User: The target is a bacterial protein containing a HicB-like antitoxin domain, of the kind found in toxin-antitoxin systems. Its binding site spans strands, a loop and a helix, and the binder is a nanobody.

Target sequence: MRYAIVIEPVNEPGFPPGYFYAHIPVLDLTTPGEGIEGAKAAAQDLTRLWVEEKRARGEQVPREADRSARSARS

Starting nanobody: QVQLQESGGGLVEAGGSLRLSCLGSGLTFRFYSFGWFRQAPGKEREFVASIAAGSSTTNYADSVKGRFTISRDNAKNTVYLQMSSLKPEDTAVYYCAGGSSRPFDVWGQGTQVTVSS

Folding the sequences together gives this model.
Amino acid sequence: MRYAIVIEPVNEPGFPPGYFYAHIPVLDLTTPGEGIEGAKAAAQDLTRLWVEEKRARGEQVPREADRSARSARS
Amino acid sequence: QVQLQESGGGLVEAGGSLRLSCLGSGLTFRFYSFGWFRQAPGKEREFVASIAAGSSTTNYADSVKGRFTISRDNAKNTVYLQMSSLKPEDTAVYYCAGGSSRPFDVWGQGTQVTVSS
Repeated sequence: MRYAIVIEPVNEPGFPPGYFYAHIPVLDLTTPGEGIEGAKAAAQDLTRLWVEEKRARGEQVPREADRSARSARS
Repeated sequence: QVQLQESGGGLVEAGGSLRLSCLGSGLTFRFYSFGWFRQAPGKEREFVASIAAGSSTTNYADSVKGRFTISRDNAKNTVYLQMSSLKPEDTAVYYCAGGSSRPFDVWGQGTQVTVSS
């Protein structure tokens, strides 16, 4: 399962330089990582954990192409 | 309602150790990234340590690296900050913060740590 990721620099005072937040809009989740690649990897790990939990509970997992979590379907 | 509550602050002598706890409620804990921040009187709030959702990758401000350890116990909905080799400069109110949709969106009320020389 692949989702789009939005990357932004971390701006917290005192936070080490070179860190980024990765936000996954479809899931509405954010996690930090070192460098753009580290943030992407962290988001992929978080996505895997989130999907595993949803499937274990028998809950739906949104698809990026479907956009049902964001569309007028509700 | 998402809430965070810090505990474990107090008075400790320089060179000593202290463990802070941050208990979360009303949240899916393992999808949250958490951080510890601190604010000394008359100074801006500053980052201390963070632990990422998913990977549990940790990060530390240079001033505490090697002395402080952040950890989490998802079964207990708790984040810890183990502080060692404490210095008077570590005196501050320590805040736990967390977020899932936005980083560090929810904050606790803080716990005072005072390091005497």

How do they fit together?

Advisor: Numbering runs sequentially along each chain, without an antibody scheme. The nanobody's CDR3 lies along the target strand around T30, CDR1 and CDR2 reach the helix carrying L46, L49, W50 and E53, and the framework meets the loop from E12 to P16. All structures and outcomes here are computed predictions, untested by experiment.

User: In the nanobody's CDR2, N59 rests against target P16 and Y19 and hydrogen-bonds to Y19. What does N59→E do?

Advisor: It scores level with the start, which remains the working design. Glutamate keeps the bond to Y19 and touches F15 instead of P16, so either polar side chain seems adequate.

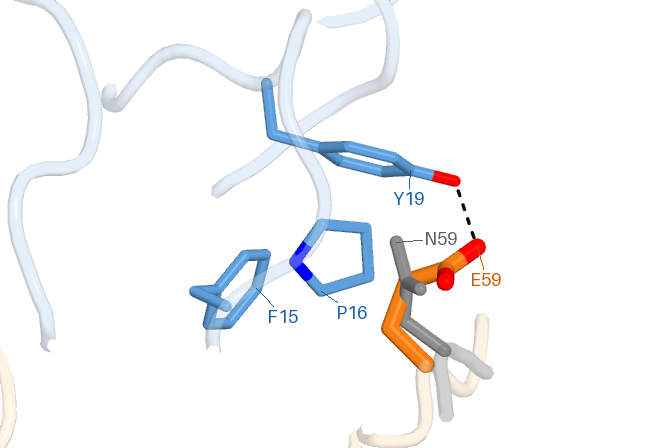
N59→E beside target F15, P16 and Y19, with the old side chain gray, the new one orange and target residues blue. Dashes in these pictures mark polar contacts in a single prediction; a bond that most other predictions lack is treated as absent in the text.

User: What about A53→E + S101→Y? A53 touches target L46 and bonds through its backbone to T31, while S101 touches D28 and makes a backbone bond to T30.

Advisor: The candidate scores far below the start and has no reliable binding pose. Both substitutions enlarge small interface residues, so crowding is plausible, but their effects cannot be separated.

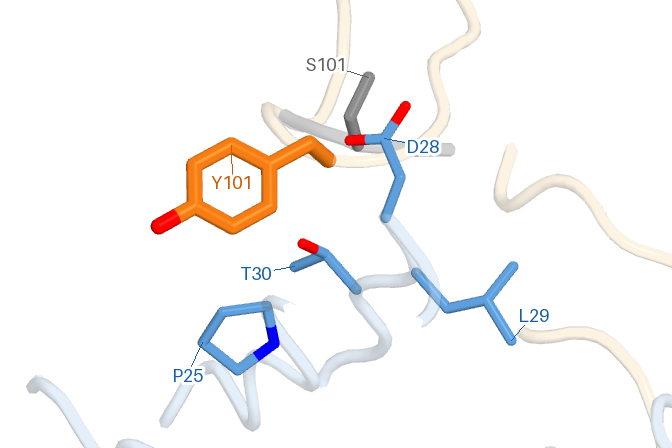
S101→Y with target P25, D28, L29 and T30.

User: R102, in CDR3, only grazes target T30. How does R102→K fare?

Advisor: Predicted binding is essentially unchanged, so the start stays. Lysine grazes T30 too, as might be expected when one long, positive side chain replaces another.

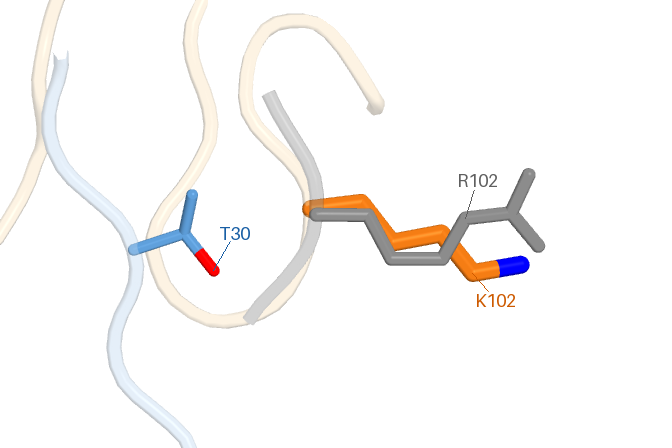
R102→K next to target T30.

User: And G54→D + P103→A? G54 hardly reaches target L46 and L49, while P103 sits against Y21 and T30.

Advisor: This candidate is far inferior by the score, and the model cannot place it with confidence. Aspartate brings charge near two leucines, and alanine removes a ring that both packs and stiffens CDR3. Either could be responsible.

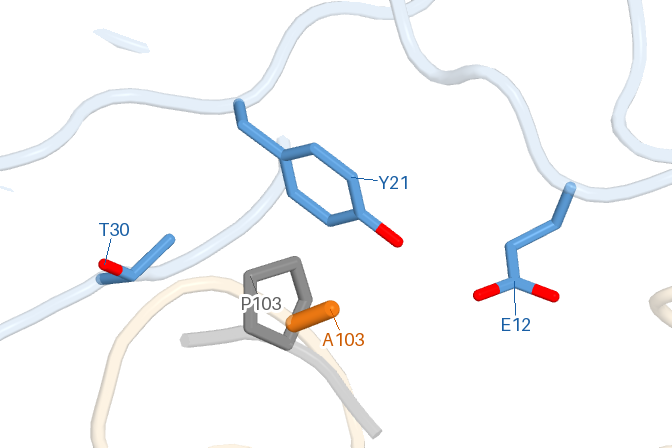
P103→A with target E12, Y21 and T30.

User: In CDR1, S33 hydrogen-bonds to target T31. What happens with S33→T?

Advisor: It outperforms the start in silico and becomes the working design. Threonine trades that bond for contact with target P32, probably helped by its extra methyl group. Elsewhere, the binder's F104 gains target F15, while its F37 loses E12.

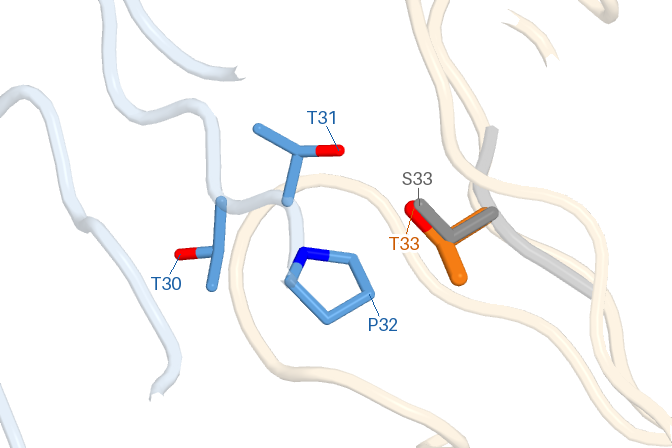
S33→T beside target T30, T31 and P32.

User: How about F31→E + P103→F? F31 lies against target L49, W50 and E53, and P103 against Y21 and T30.

Advisor: It is expected to be a much weaker binder, with no trustworthy pose. Glutamate seems ill suited to a greasy patch bordered by the acidic E53, though replacing the proline could matter as much.

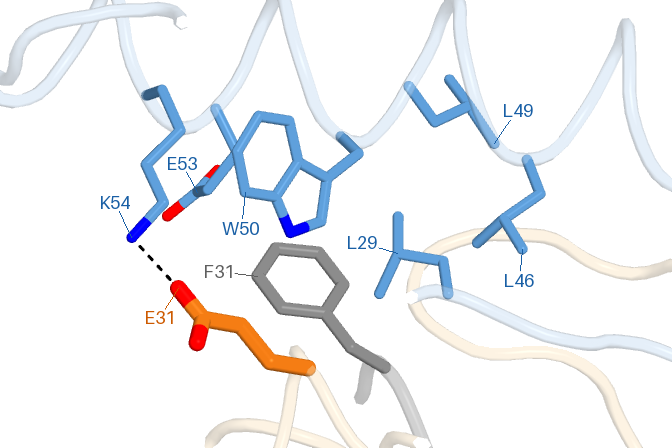
F31→E among target L29, L46, L49, W50, E53 and K54.

User: A52 touches target P32, and G54 skims D45, L46 and L49. What comes of A52→L + G54→F?

Advisor: The pair underperforms the working design in silico. L52 still meets P32, and F54 settles against L46 and L49. However, binder R30 and F31 both lose L49, and A53 loses its backbone bond to T31. The added bulk may displace neighboring contacts.

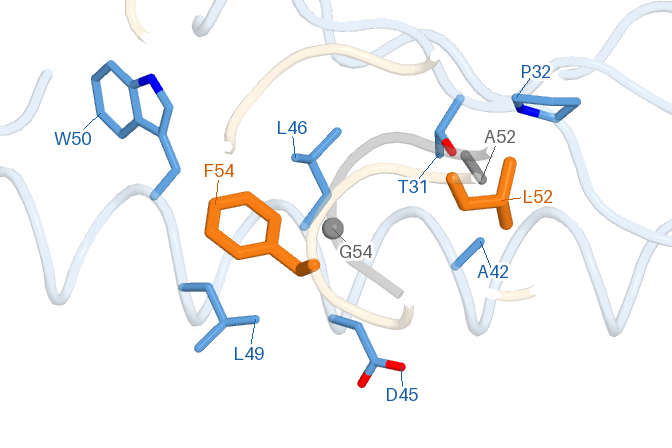
A52→L + G54→F with target T31, P32, A42, D45, L46, L49 and W50.

User: Back at R102, with its glancing contact to target T30, what does R102→G do?

Advisor: It is predicted to weaken binding. Glycine only brushes target H23 and T30. Binder S100 gains a bond to T30, but S101 loses one to the D28 backbone, F104 leaves F15 and R30 leaves L49. Since lysine is tolerated, glycine may make the loop too flexible, or the positive charge may matter.

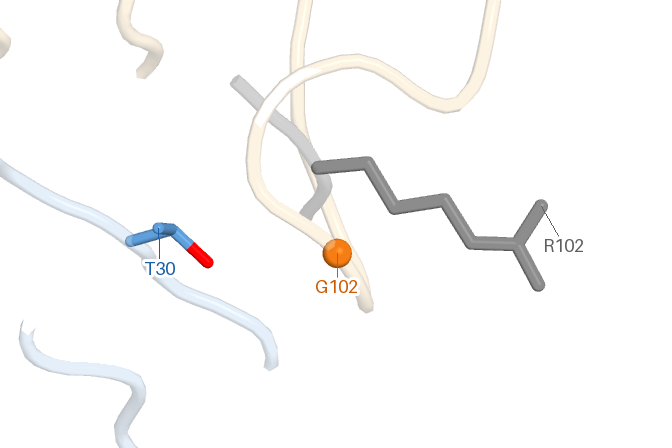
R102→G next to target T30.

User: What of A53→L + S101→V? A53 contacts target L46 and T31, and S101 now hydrogen-bonds to D28 as well as T30.

Advisor: The candidate scores far below the working design. L53 loses both contacts and only grazes L49. V101 keeps the backbone bond to T30 but, lacking a hydroxyl, drops the bonds to D28. Poor fit at 53 and lost polar contacts at 101 could both contribute.

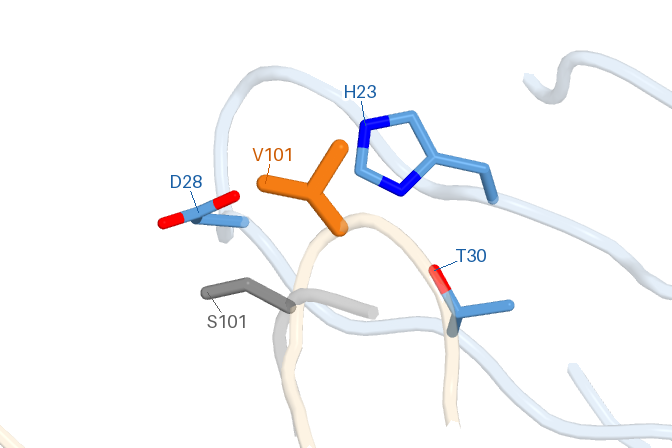
S101→V with target H23, D28 and T30.

User: The binder's R30 touches target L49 and forms a salt bridge with E53. What about R30→E?

Advisor: The two score about the same, and the working design stands. Glutamate still touches L49 but puts a negative charge near E53. That such a reversal is tolerated suggests the salt bridge contributes little.

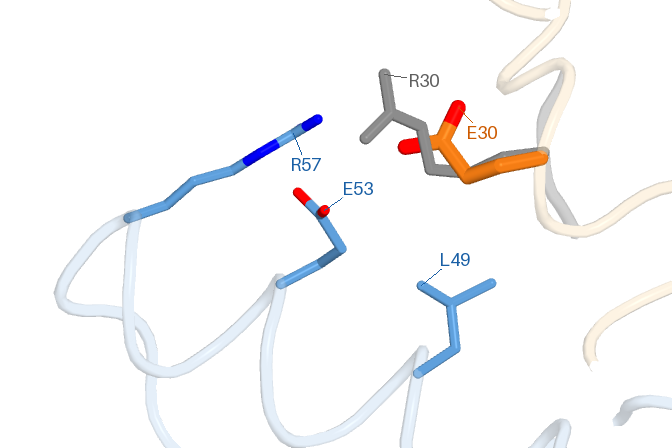
R30→E near target L49, E53 and R57.

User: And R30→V, at that same spot by target L49 and E53?

Advisor: It is on a par in silico and is not carried forward. Valine rests against both residues, and binder F31 picks up target L29. This position appears to need no particular charge.

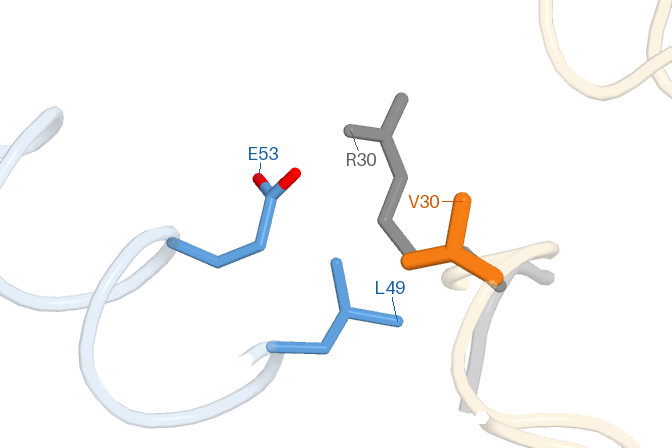
R30→V beside target L49 and E53.

User: How does F31→L + S100→N compare? F31 covers target L49, W50 and E53, and S100 pairs backbone to backbone with T30.

Advisor: It is inferior by the score. L31 touches L46, L49 and W50, while N100 keeps the pairing and adds L29. Binder R30 loses L49, and A53 loses its bond to T31. Leucine may fill the patch less well than a ring, but neither substitution is isolated.

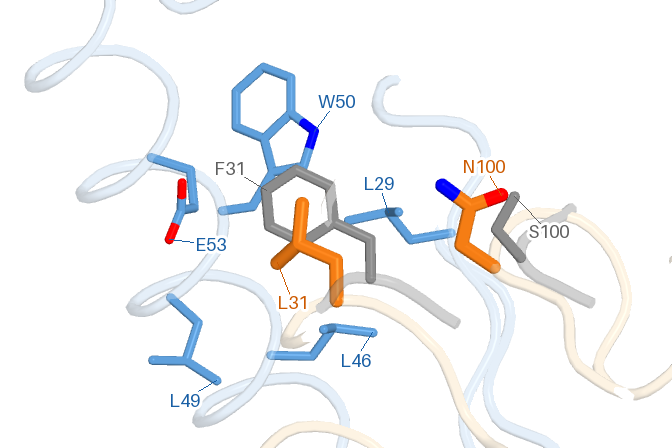
F31→L + S100→N with target L29, L46, L49, W50 and E53.

User: What about A53→S alone, where alanine touches target L46 and its backbone bonds to T31?

Advisor: It is expected to be a weaker binder. Serine keeps both contacts and adds a hydrogen bond to T31, yet binder S101 loses its bond to the D28 backbone and F104 loses F15. A hydroxyl may be costly beside the nonpolar L46, though the local contacts do not explain the drop.

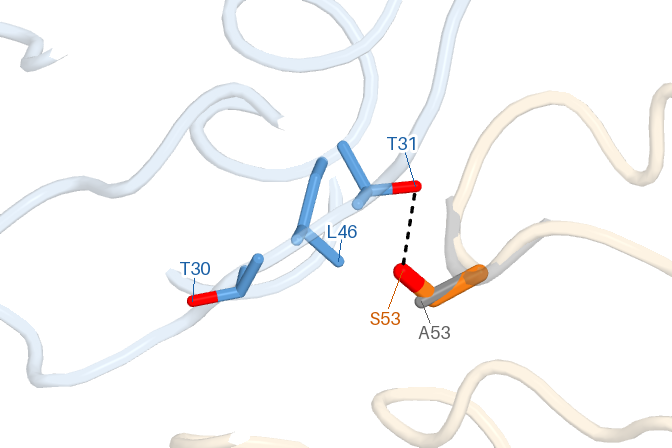
A53→S beside target T30, T31 and L46.

User: S55 touches target D45, and S100 has its backbone pairing with T30. What does S55→Y + S100→F give?

Advisor: It scores below the working design. Y55 scarcely reaches D45, while F100 keeps the pairing and meets L29. Binder A53 loses its bond to T31, S101 its bond to the D28 backbone, and F104 its contact with F15. One or both rings may shift how the loops sit.

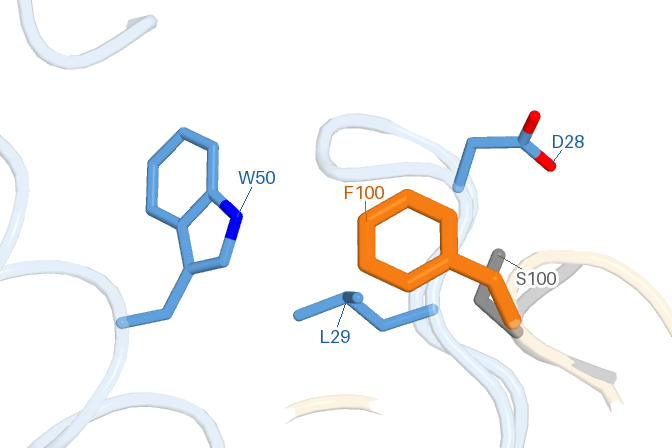
S100→F with target D28, L29 and W50.

User: And A53→L + P103→K, changing the residues that meet target L46 and T31, and Y21 and T30, respectively?

Advisor: The pair is predicted to weaken binding greatly, and no dependable pose emerges. Leucine may be too large, and flexible lysine is a poor mimic of proline, but the cost cannot be divided between them.

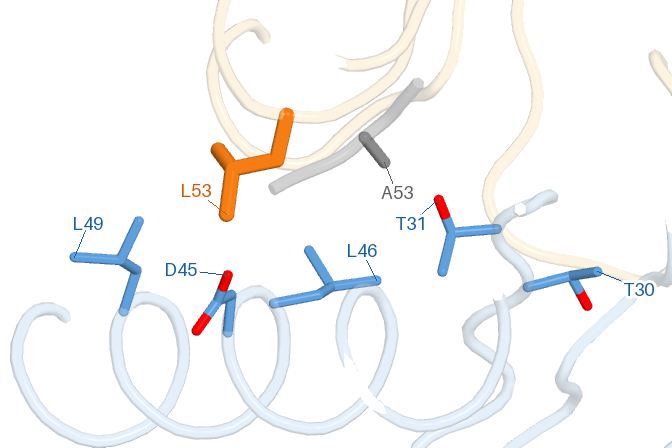
A53→L with target T30, T31, D45, L46 and L49.

User: F31 lies on target L49, W50 and E53, and F104 on E12 and F15. How about F31→L + F104→V?

Advisor: It underperforms in silico. L31 keeps the same partners, but V104 only brushes E12. Binder A52 loses P32, and A53 loses both T31 and L46. Shrinking the aromatic residues may loosen the whole fit.

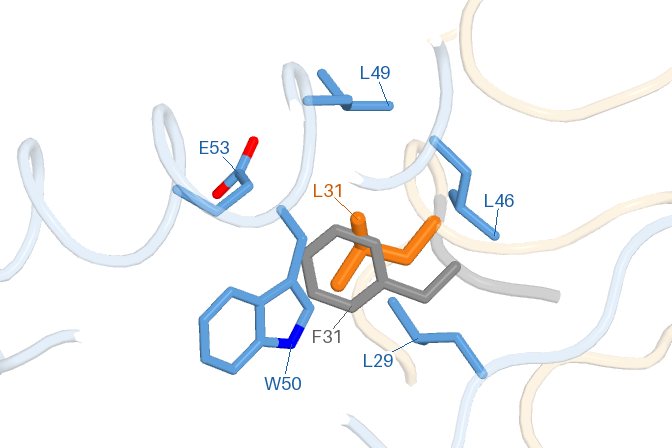
F31→L among target L29, L46, L49, W50 and E53.

User: T33 touches target P32, and S55 touches D45. What happens with T33→E + S55→Y?

Advisor: The candidate is superior by the score and becomes the working design. E33 keeps P32 and reaches target Y21, packing against it and hydrogen-bonding to it. Y55 lies on D45 and L49. Binder F31 gains L46, and F37 and F47 gain E12, although R30 loses L49 and F47 loses P16 and its backbone bond to P13. The longer side chains plausibly fit better, but neither earns sole credit, and Y55 also appears in the lower-scoring pair with F100.

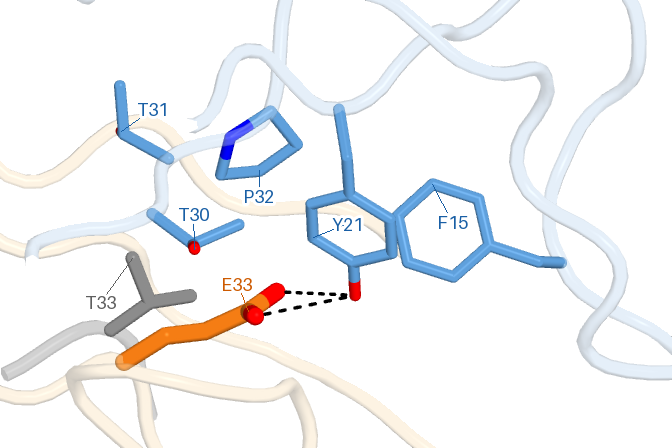
T33→E with target F15, Y21, T30, T31 and P32.

User: What about R30→I + P103→G? R30 has its salt bridge to target E53, and P103 still meets Y21 and T30.

Advisor: It scores far below the working design, with no credible pose. Because position 30 accepted glutamate and valine earlier, exchanging rigid proline for flexible glycine is the likelier cause.

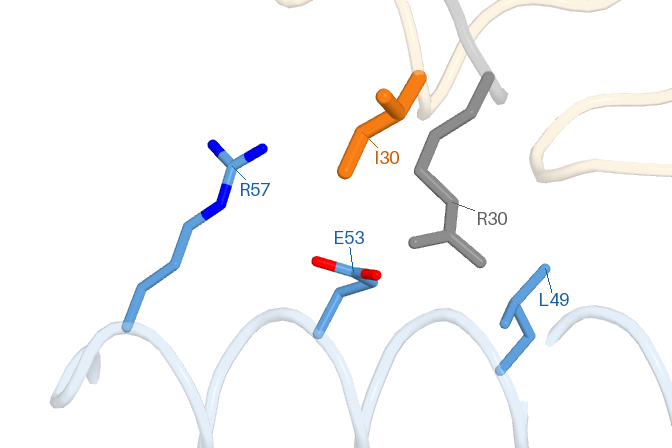
R30→I near target L49, E53 and R57.

User: E33 bonds to target Y21 and touches P32, while Y55 covers D45 and L49. How does E33→L + Y55→P fare?

Advisor: It is predicted to weaken binding. L33 touches Y21, T30 and P32 but cannot hydrogen-bond through its side chain, and P55 keeps only D45. Binder F47 regains its bond to P13, but A52 and A53 lose P32 and L46. The missing bond to Y21 or a proline-distorted CDR2 could explain the decline.

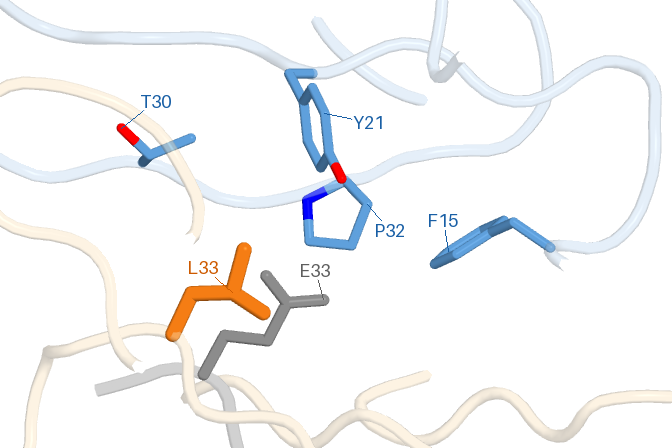
E33→L with target F15, Y21, T30 and P32.

User: Which design is best overall, and what does this target want from a binder?

Advisor: The best carries S33→E + S55→Y, reached by way of T33. It scores far above the start, and its predicted interface is confident.

Final nanobody: QVQLQESGGGLVEAGGSLRLSCLGSGLTFRFYEFGWFRQAPGKEREFVASIAAGYSTTNYADSVKGRFTISRDNAKNTVYLQMSSLKPEDTAVYYCAGGSSRPFDVWGQGTQVTVSS

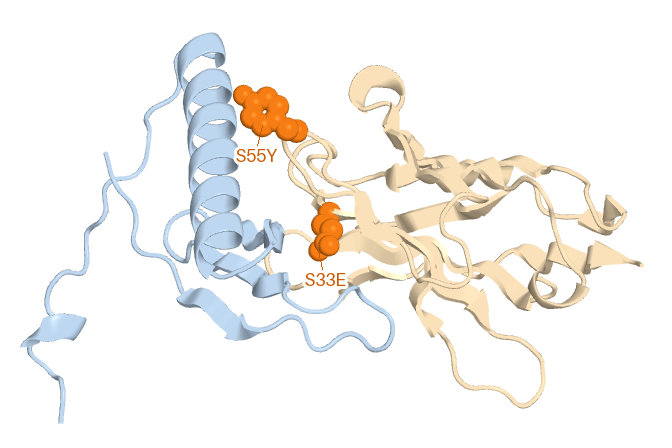
The whole final complex, with the target pale blue, the binder pale orange and side chains that differ from the start as orange spheres.

The predictions favor a binder whose S100 and S101 make backbone bonds to target T30, with P103 against Y21 and T30. Every candidate replacing that proline loses its pose, although each also carries a second substitution. At the target's helix, they favor aromatic F31 over L46, L49 and W50, and small, nonpolar A53 against L46. Glutamate at 33, reaching target Y21, is favored together with tyrosine at 55, lying on D45 and L49. Binder F37 and F47 cover the loop around target E12, and either asparagine or glutamate at 59 can bond to Y19.

Position 30 tolerates positive, negative or nonpolar side chains, and 102 accepts arginine or lysine. The predictions disfavor glycine at 102 and even serine at 53. With less certainty, because the evidence comes from pairs, they also argue against bulk at 52 to 54, 100 and 101, and against giving up the rings at 31 and 104.